Mutations in an antibody Fv modelled against a Bacillota chorismate mutase

A methionine at the end of a helix, just before a glycine leads the chain into a loop, marked the site studied here on chorismate mutase from Bacillota. Around it lay other hydrophobic side chains, interspersed with charged ones. The binder was an antibody Fv. All structures and binding outcomes below came from computation, not from experiment.

Target sequence: MITVGIRGAITVEKNTKECIFASTKELVSEIMKQNNLKEQDIASIIFTATPDLDAAFPAAAVREMGLNEAALLDAVEMNVKSSMPRVIRVLMHVNVKEGFKPKHIYLKEAVKLRSDMFCKK

Starting design: VH: EVKLQQSGAELARPGTSVKLSCKASGYDFSVSIVQWIKQRPGQGLEWIGAVNIFFDTTRFSQKFKGKATLTADKSSSTAYMQLSSLSSEDSAVYFCARPDFDSSDSPYGAFAYWGQGTSVTVSA VL: DIVMTQSQKFMSTSIGDRVSITCKASQNINNALAWYQQKPGQSPKLLIYSASNRYTGVPDRFIGSESGTDFTLTISNMQSEDLADYFCQQYRNKFSAFGAGTKLELK

Predicted starting complex, target first:
């Protein structure tokens, strides 16, 4: 068993609890699906939100989806000029078998934050 | 707005089964939890169990293991509870409920949203 | 298993009174305690969560407090619409439990 970091990001349409929760659940559920994760594989999740997202805690959305055992932390993202607004980022630490290859997940406008990734039809 | 709409009253005979429904709207049902609670006439509230829709898992109070089966249908945003081997002790109002969270400090939450309840009457 | 005890099944009160309803947990639950109000024929309504936080829309006269494993719901300036059953609930772990309830009645 080894510990691996998985990254992700998603944009949020509006600074409301409803939108923050919906985007957070979408991102976390997609990370788990694409990486074939079970709840017990997850050691911790660290969320950052850009300063313009202050209506709710992203980690509370994860409790609402029933992820009860993982350690969760919310933080404010670095407020760098010209950075993308209304972004939730994730760093997820998982315990998995050796040879596991993480799939990093970037959704909505956050797909632009991963230059080696192109979304096409 | 969050709403939980429960199915109508049930009249059943001893030894049969009933299946109650709880239809959710106003949020993403597929990444949520539904709680079930029993209340006999003039009695208090008993927690039956919960279904986690995302993980497709269930938890039950020990008293209700083997009595209740909890399922969900993501496409219709509906949770179900089946009660088996009905007896007069199963005559009650049954509620579905959903937690709400303000923070991640507690892994479990208080039940902020309740359905209107479904009355089940078991008689010969 | 965590047992929630509401030792007072009934309480007689008058409009304008200060009323305190108690609930005791069988072990430490931190502040994972909720209070619900239920009127006849209705669903329970969340009043207090995290032992002392009022839920949205709950009047200021409803006050939750805790001391160790002892929890109290206080209604200051009792109103006629406050005549109801009151239940405590612990949600500390994956198995929830309710107290047996306390019914407020007029003298």
């Amino acid at each position: 068993m080894i510990t691996v970091g998985i990254r992700g990001a998603i944009t949020v349409e509006k600074n409301t609890k409803e939108c923050i929760f919906a985007s957070t659940k979408e991102l976390v559920s997609e990370i788990m699906k694409q990486n074939n994760l079970k709840e017990q594989d997850i050691a911790s999740i660290i969320f950052t939100a850009t300063p313009d997202l202050d209506a709710a805690f992203p980690a509370a959305a994860v409790r609402e989806m029933g992820l009860n055992e993982a350690a969760l932390l919310d933080a404010v993202e670095m407020n760098v000029k010209s950075s993308m607004p209304r972004v939730i980022r994730v760093l997820m630490h998982v315990n998995v078998k050796e040879g596991f290859k993480p799939k990093h997940i970037y959704l909505k406008e956050a797909v632009k934050l991963r230059s080696d990734m192109f979304c096409k039809k | 707005e969050v709403k939980l709409q429960q199915s109508g009253a049930e009249l059943a005979r001893p030894g049969t089964s009933v299946k109650l429904s709880c239809k959710a709207s106003g949020y993403d049902f597929s990444v949520s939890i539904v709680q079930w609670i029993k209340q006999r006439p003039g009695q208090g509230l008993e927690w039956i169990g919960a279904v986690n829709i995302f993980f497709d898992t269930t938890r039950f109070s020990q008293k209700f293991k083997g009595k209740a089966t909890l399922t969900a249908d993501k496409s219709s945003s509906t949770a179900y509870m089946q009660l088996s081997s009905l007896s007069s002790e199963d005559s009650a109002v049954y509620f579905c409920a959903r937690p709400d969270f303000d923070s991640s400090d507690s892994p479990y939450g208080a039940f902020a949203y309740w359905g209107q309840g479904t009355s089940v009457t078991v008689s010969a | 298993d965590i047992v929630m005890t509401q030792s007072q099944k009934f309480m007689s009160t008058s409009i304008g009174d200060r009323v305190s309803i108690t609930c005791k947990a069988s072990q430490n639950i931190n502040n994972a305690l909720a209070w619900y109000q239920q009127k006849p024929g209705q669903s329970p309504k969340l009043l207090i969560y995290s032992a002392s936080n009022r839920y949205t829309g709950v009047p200021d006269r409803f006050i939750g407090s805790e001391s160790g494993t002892d929890f109290t719901l206080t209604i200051s300036n009792m109103q006629s619409e406050d005549l109801a059953d009151y239940f405590c609930q612990q949600y500390r772990n994956k198995f929830s439990a309710f107290g047996a309830g306390t019914k407020l009645e007029l003298k």

Numbering is sequential along each chain. Binder residues are marked VH or VL, and unmarked residues belong to the target.

In the starting model, VH Val31, VH Ile33 and VH Phe54 packed around Met65, while VH Asn52 hydrogen-bonded to the backbone of Met65 and Gly66. VH Phe55 lay against Met32, Glu39 and Leu67. From CDR-H3, VH Arg98 formed a salt bridge with Glu64, VH Asp100 formed one with Lys17, and VH Phe101 packed on Ala60, Arg63 and Glu64. Each trial was made from the best design so far.

Trial 1. In comparison to the starting design, the binder carrying VH Ser103Gly showed a predicted loss of affinity. The serine had only grazed Phe57, Ala60 and Arg63, and the variant could not be placed reliably on the target. Glycine makes a loop more flexible, but such faint contacts did not explain the loss. The mutation was discarded.

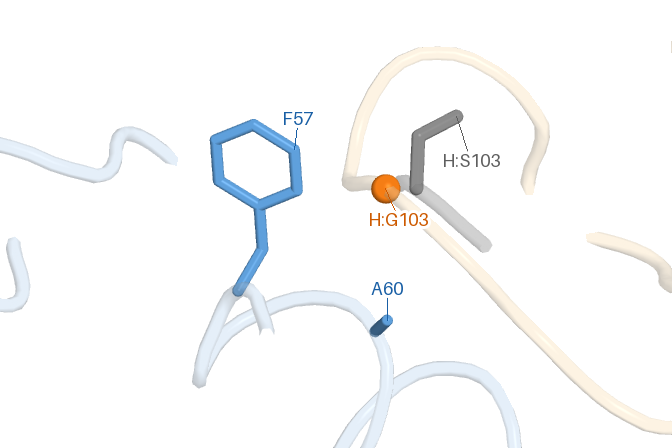
VH Ser103Gly beside Phe57 and Ala60, with the old side chain in gray, the new residue in orange and target residues in blue. Dashes in these pictures mark polar contacts in a single prediction; the text follows the consensus of the predictions, so the two can differ.

Trial 2. What VH Arg98Gly/Pro99Leu produced was much weaker predicted binding, and the pair was rejected. The arginine had formed a salt bridge with Glu64, which the proline scarcely reached. No dependable pose emerged for the variant. Removing the charge or reshaping the base of CDR-H3 might have been responsible, but the two effects could not be separated.

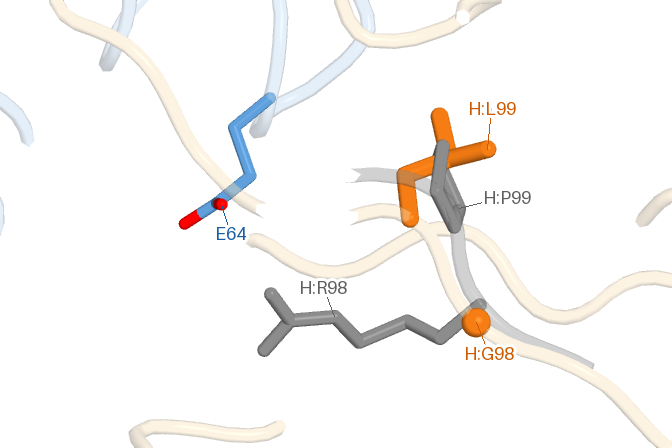
VH Arg98Gly/Pro99Leu near Glu64, with the variant laid onto the earlier design's pose.

Trial 3. With VH Ser32Asn/Asp102Tyr/Ser104Asp, predicted binding was essentially unaffected. VH positions 32 and 102 remained marginal to the interface. VH Ser104 had packed on Ala59 and Leu72 and made a backbone hydrogen bond to Arg63; the aspartate instead packed on Phe57 and brought its negative charge near Asp74. Elsewhere, VH Val31 gained a backbone hydrogen bond to Lys25 and VH Phe55 reached Gly66. Gains and losses may have cancelled, and the starting design stood.

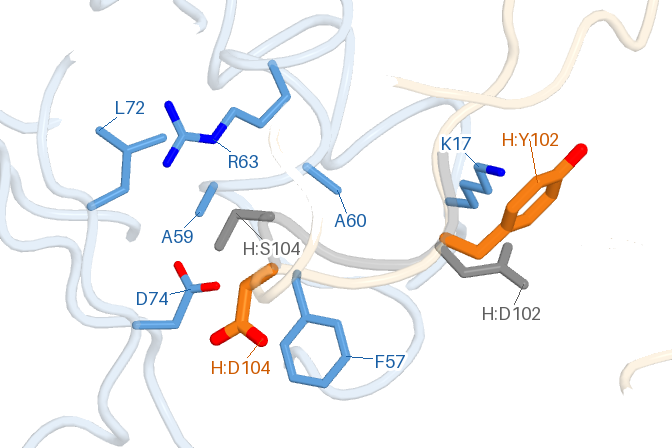
VH Asp102Tyr/Ser104Asp among Lys17, Phe57, Ala59, Arg63, Leu72 and Asp74.

Trial 4. The result for VH Phe101Ile/Ser104Asn/Tyr108Trp was a large predicted regression from the best design so far. VH Phe101 had covered Ala60, Arg63 and Glu64, VH Ser104 had met Ala59 and Leu72, and VH Tyr108 had rested on Asn68. The variant's placement was too uncertain to assign new contacts. Losing the broad phenyl ring was one plausible cause, though it was not isolated. None of these mutations was kept.

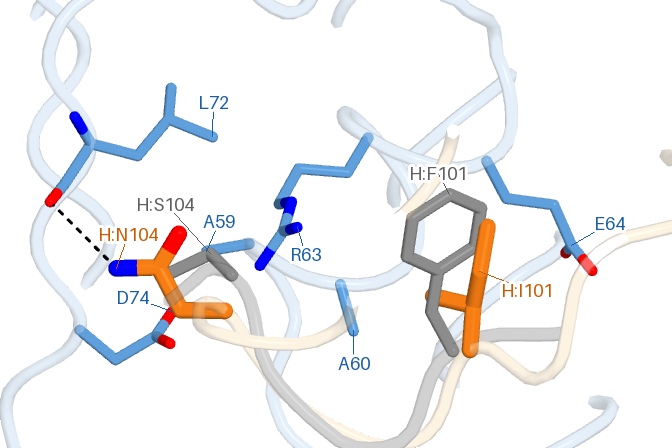
VH Phe101Ile/Ser104Asn near Ala59, Ala60, Arg63, Glu64 and Leu72.

Trial 5. The VH Val31Leu variant was expected to bind more tightly than the best design so far. Valine had packed on Lys25 and Met65; leucine kept those contacts and also reached Ser29. Its additional carbon probably let it cover more of the helical surface, including the aliphatic stem of the lysine. The mutation was carried forward.

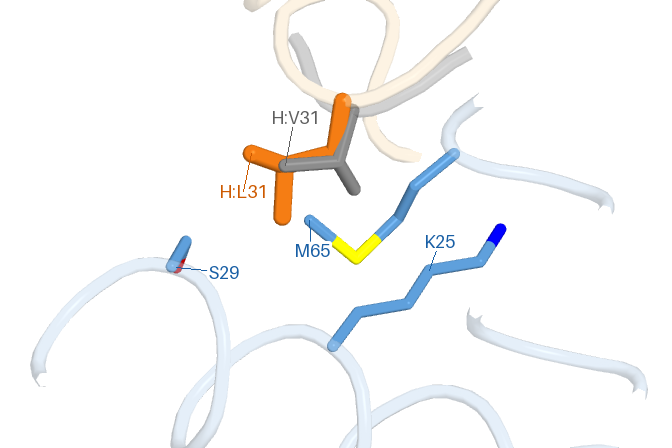
VH Val31Leu against Lys25, Ser29 and Met65.

Trial 6. Relative to the best design so far, the binder carrying VH Asp28Tyr/Phe55His showed a large predicted loss of affinity. VH Asp28 had merely brushed Phe118, whereas VH Phe55 had packed on Met32, Glu39 and Leu67. The variant had no reliable pose and was dropped. A polar imidazole might have suited that largely hydrophobic patch poorly, although the tyrosine could also have contributed.

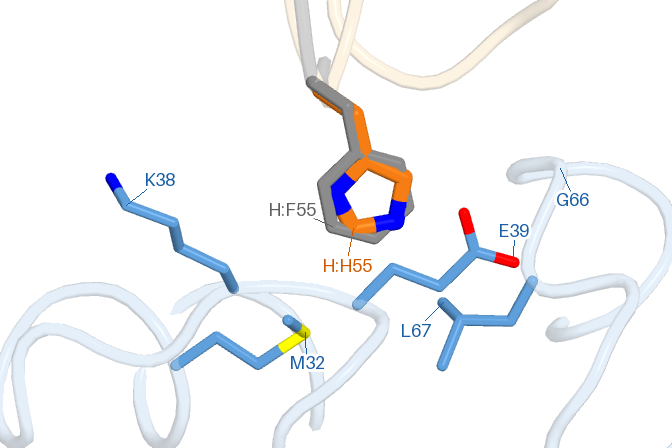
VH Phe55His near Met32, Glu39, Gly66 and Leu67, with the variant laid onto the earlier design's pose.

Trial 7. VH Pro99Ala/Pro107Arg produced tighter predicted binding, and both mutations were retained. VH position 99 stayed at the fringe of Glu64. VH Pro107 had packed on Arg63 and Asn68, with a backbone hydrogen bond to the latter. The arginine gave up the Arg63 packing but kept hold of Asn68, adding a hydrogen bond to its backbone and a salt bridge with Glu69. These polar contacts offered a likely explanation, though replacing the prolines may also have relaxed the loop. Meanwhile, VH Leu31 lost Met65, VH Ile33 lost Gly66, and VH Arg98 came near the like-charged Lys25.

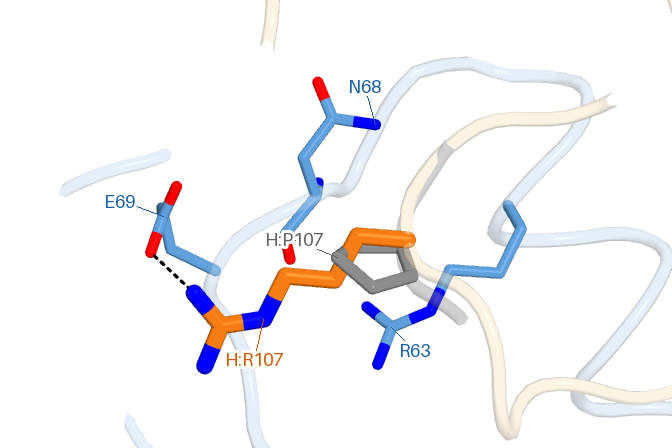
VH Pro107Arg beside Arg63, Asn68 and Glu69.

Trial 8. As for VH Tyr108Thr, computed binding was about the same. The tyrosine had packed on Asn68, while the smaller threonine made no lasting contact. VL Lys94 gained a salt bridge with Glu69, and VH Asp100 lost its own with Lys17. The aromatic ring therefore appeared dispensable, but the mutation offered no advantage and was not adopted.

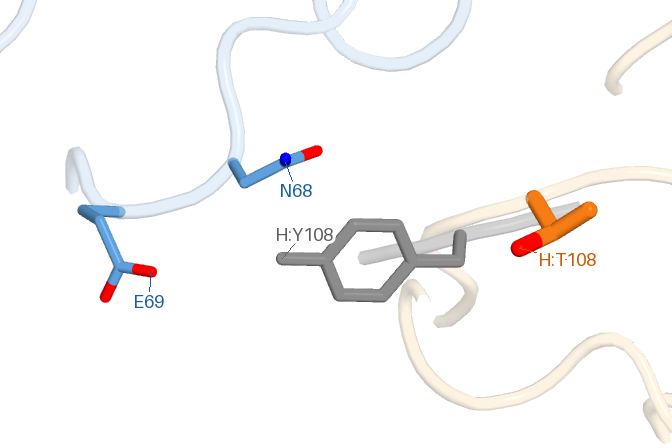
VH Tyr108Thr near Asn68 and Glu69.

Trial 9. The outcome for VH Ser104Trp/Tyr108Asn was no appreciable predicted change from the best design so far. Tryptophan preserved the serine's contacts with Ala59, Leu72 and Arg63 and added packing on Phe57, while asparagine let go of Asn68. The salt bridges from VH Arg98 to Glu64 and from VH Asp100 to Lys17 disappeared. There seemed to be room for a large ring at VH position 104, but the pair brought no net benefit and was set aside.

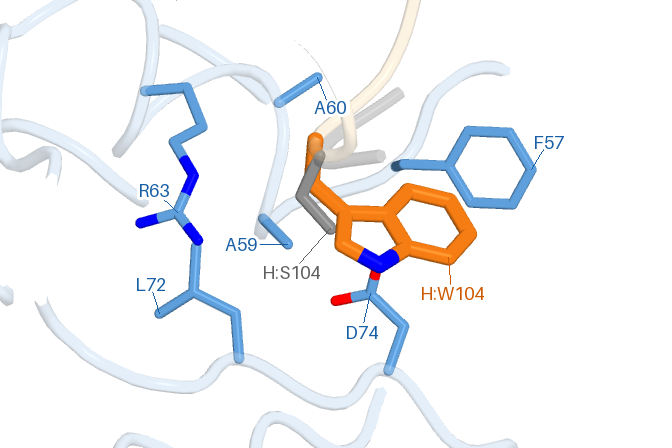
VH Ser104Trp among Phe57, Ala59, Arg63 and Leu72.

Trial 10. The VH Ser32Tyr/Ile33Val variant was expected to bind about as well as the best design so far. Where serine had hardly reached Glu64, tyrosine packed on and hydrogen-bonded to both Lys25 and Glu64. Valine, shorter than isoleucine, surrendered the packing on Met65, and VH Leu31 shifted from Ser29 to Met65. The valine's retreat may have offset the tyrosine's contacts. The pair was not taken forward.

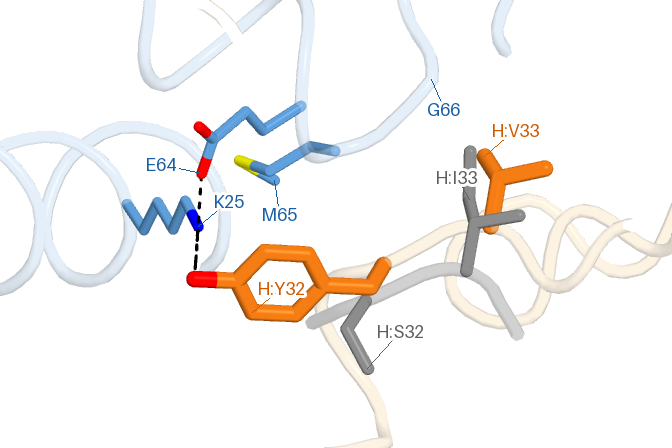
VH Ser32Tyr/Ile33Val beside Lys25, Glu64, Met65 and Gly66.

Trial 11. Compared with the best design so far, the binder carrying VH Ser32Tyr/Asn52Ser/Ser103Gly showed a predicted gain in affinity. The tyrosine packed on Glu64. VH Ser52 preserved the asparagine's hydrogen bond to the Met65 backbone and also packed on Gly66. VH Gly103 replaced the serine's glancing contacts with a backbone-to-backbone hydrogen bond to Phe57, while VH Arg98 lost its salt bridge with Glu64. Smaller residues may have allowed a closer approach, but no single mutation could be credited. Since the glycine had been unfavourable alone in trial 1, its effect probably depended on the surrounding sequence. All three were kept.

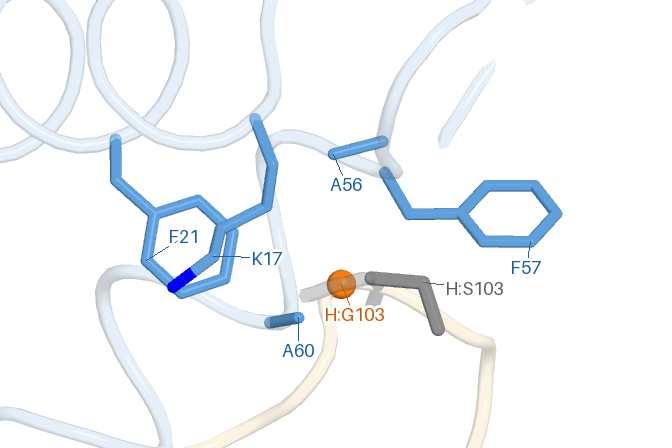
VH Ser103Gly near Lys17, Phe21, Ala56, Phe57 and Ala60, with the old binder laid onto the new pose.

Trial 12. What VH Leu31Phe/Asp100Asn/Phe101Val yielded was weaker predicted binding. VH Phe31 extended the packing from Lys25 to Ser29 and Met65, and VH Asn100 removed a negative charge from beside Glu64, both apparently helpful changes. However, VH Val101 lacked the phenylalanine's packing on Phe21 and its backbone hydrogen bond to Lys17, although it gained Ala60. The bond between VH Gly103 and Phe57 also vanished. As in trial 4, a β-branched residue may have been a poor substitute for the ring, and the set was rejected.

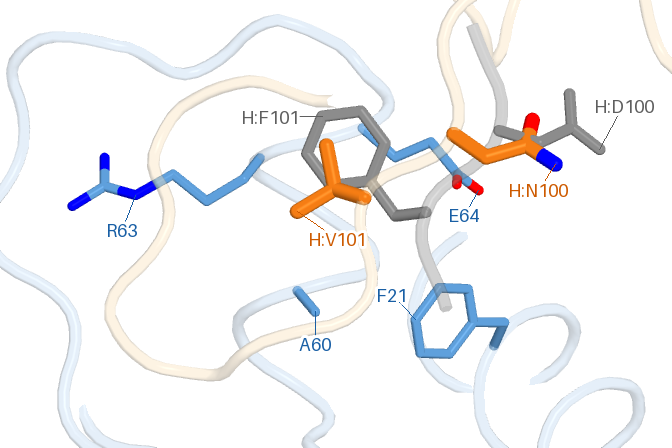
VH Asp100Asn/Phe101Val near Phe21, Ala60, Arg63 and Glu64.

Trial 13. With VH Ile33Val/Thr57Asn, predicted binding improved, and both mutations were accepted. Valine gave up the isoleucine's packing on Glu64 and Gly66. The threonine had lain just within reach of Glu39 and Gly66, whereas the longer asparagine hydrogen-bonded to Glu39 and to the Gly66 backbone. VL Lys94 also formed a salt bridge with Glu69. The new amide was the more obvious source of the gain, although it was not tested alone.

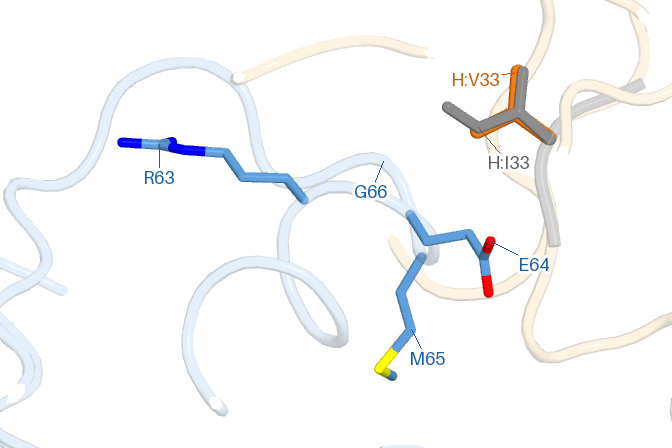
VH Ile33Val beside Arg63, Glu64, Met65 and Gly66.

Trial 14. The result for VH Phe55His was a predicted regression from the best design so far. Histidine still packed on Met32, Glu39, Gly66 and Leu67 but lost Met65, and a restored salt bridge between VH Asp100 and Lys17 did not compensate. Consistent with trial 6, this patch appeared to prefer the larger, less polar ring. The phenylalanine was retained.

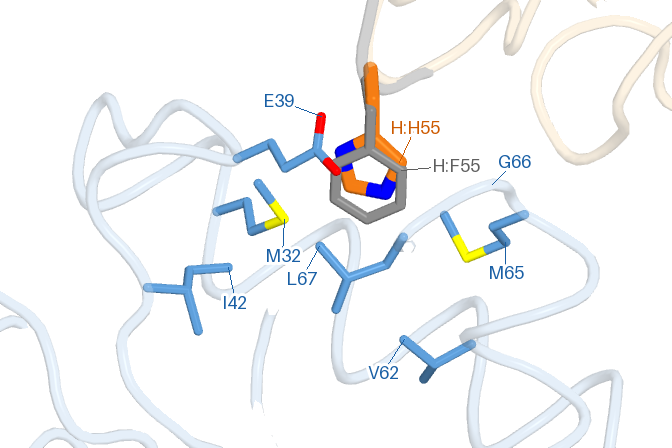
VH Phe55His among Met32, Glu39, Met65, Gly66 and Leu67.

The best design overall was that of trial 13, which carried VH Val31Leu/Ser32Tyr/Ile33Val/Asn52Ser/Thr57Asn/Pro99Ala/Ser103Gly/Pro107Arg. Its interface was modelled with confidence, and it was predicted to bind far better than the starting design.

Final design: VH: EVKLQQSGAELARPGTSVKLSCKASGYDFSLYVVQWIKQRPGQGLEWIGAVSIFFDNTRFSQKFKGKATLTADKSSSTAYMQLSSLSSEDSAVYFCARADFDGSDSRYGAFAYWGQGTSVTVSA VL: DIVMTQSQKFMSTSIGDRVSITCKASQNINNALAWYQQKPGQSPKLLIYSASNRYTGVPDRFIGSESGTDFTLTISNMQSEDLADYFCQQYRNKFSAFGAGTKLELK

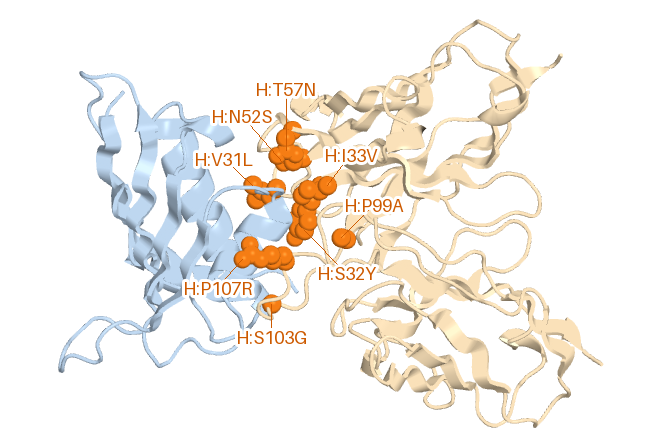
The whole final complex, with the target in pale blue, the binder in pale orange and side chains that differ from the start as orange spheres.

Taken together, the predictions favoured hydrophobic cover over the patch formed by Ser29, Met32, Met65 and Leu67, supplied by VH Phe54 and VH Phe55, with leucine at VH position 31 against Lys25. Aromatic residues flanked Glu64: VH Phe101 also reached Phe21 and Arg63, and VH Tyr32 hydrogen-bonded to Lys25. The exposed backbone of Met65 and Gly66 suited small polar side chains, namely VH Ser52 and VH Asn57, the latter also engaging Glu39. VH Gly103 met the Phe57 backbone, though only in a suitable context. Glu69 appeared to favour a positive partner, first VH Arg107 and finally VL Lys94, whereas the salt bridges to Lys17 and Glu64 seemed expendable and VH positions 104 and 108 tolerated varied side chains.

The clearest substitution to avoid was histidine at VH position 55. On evidence from combined mutations only, the predictions also disfavoured β-branched residues at VH position 101 and the pairing of glycine and leucine at VH positions 98 and 99.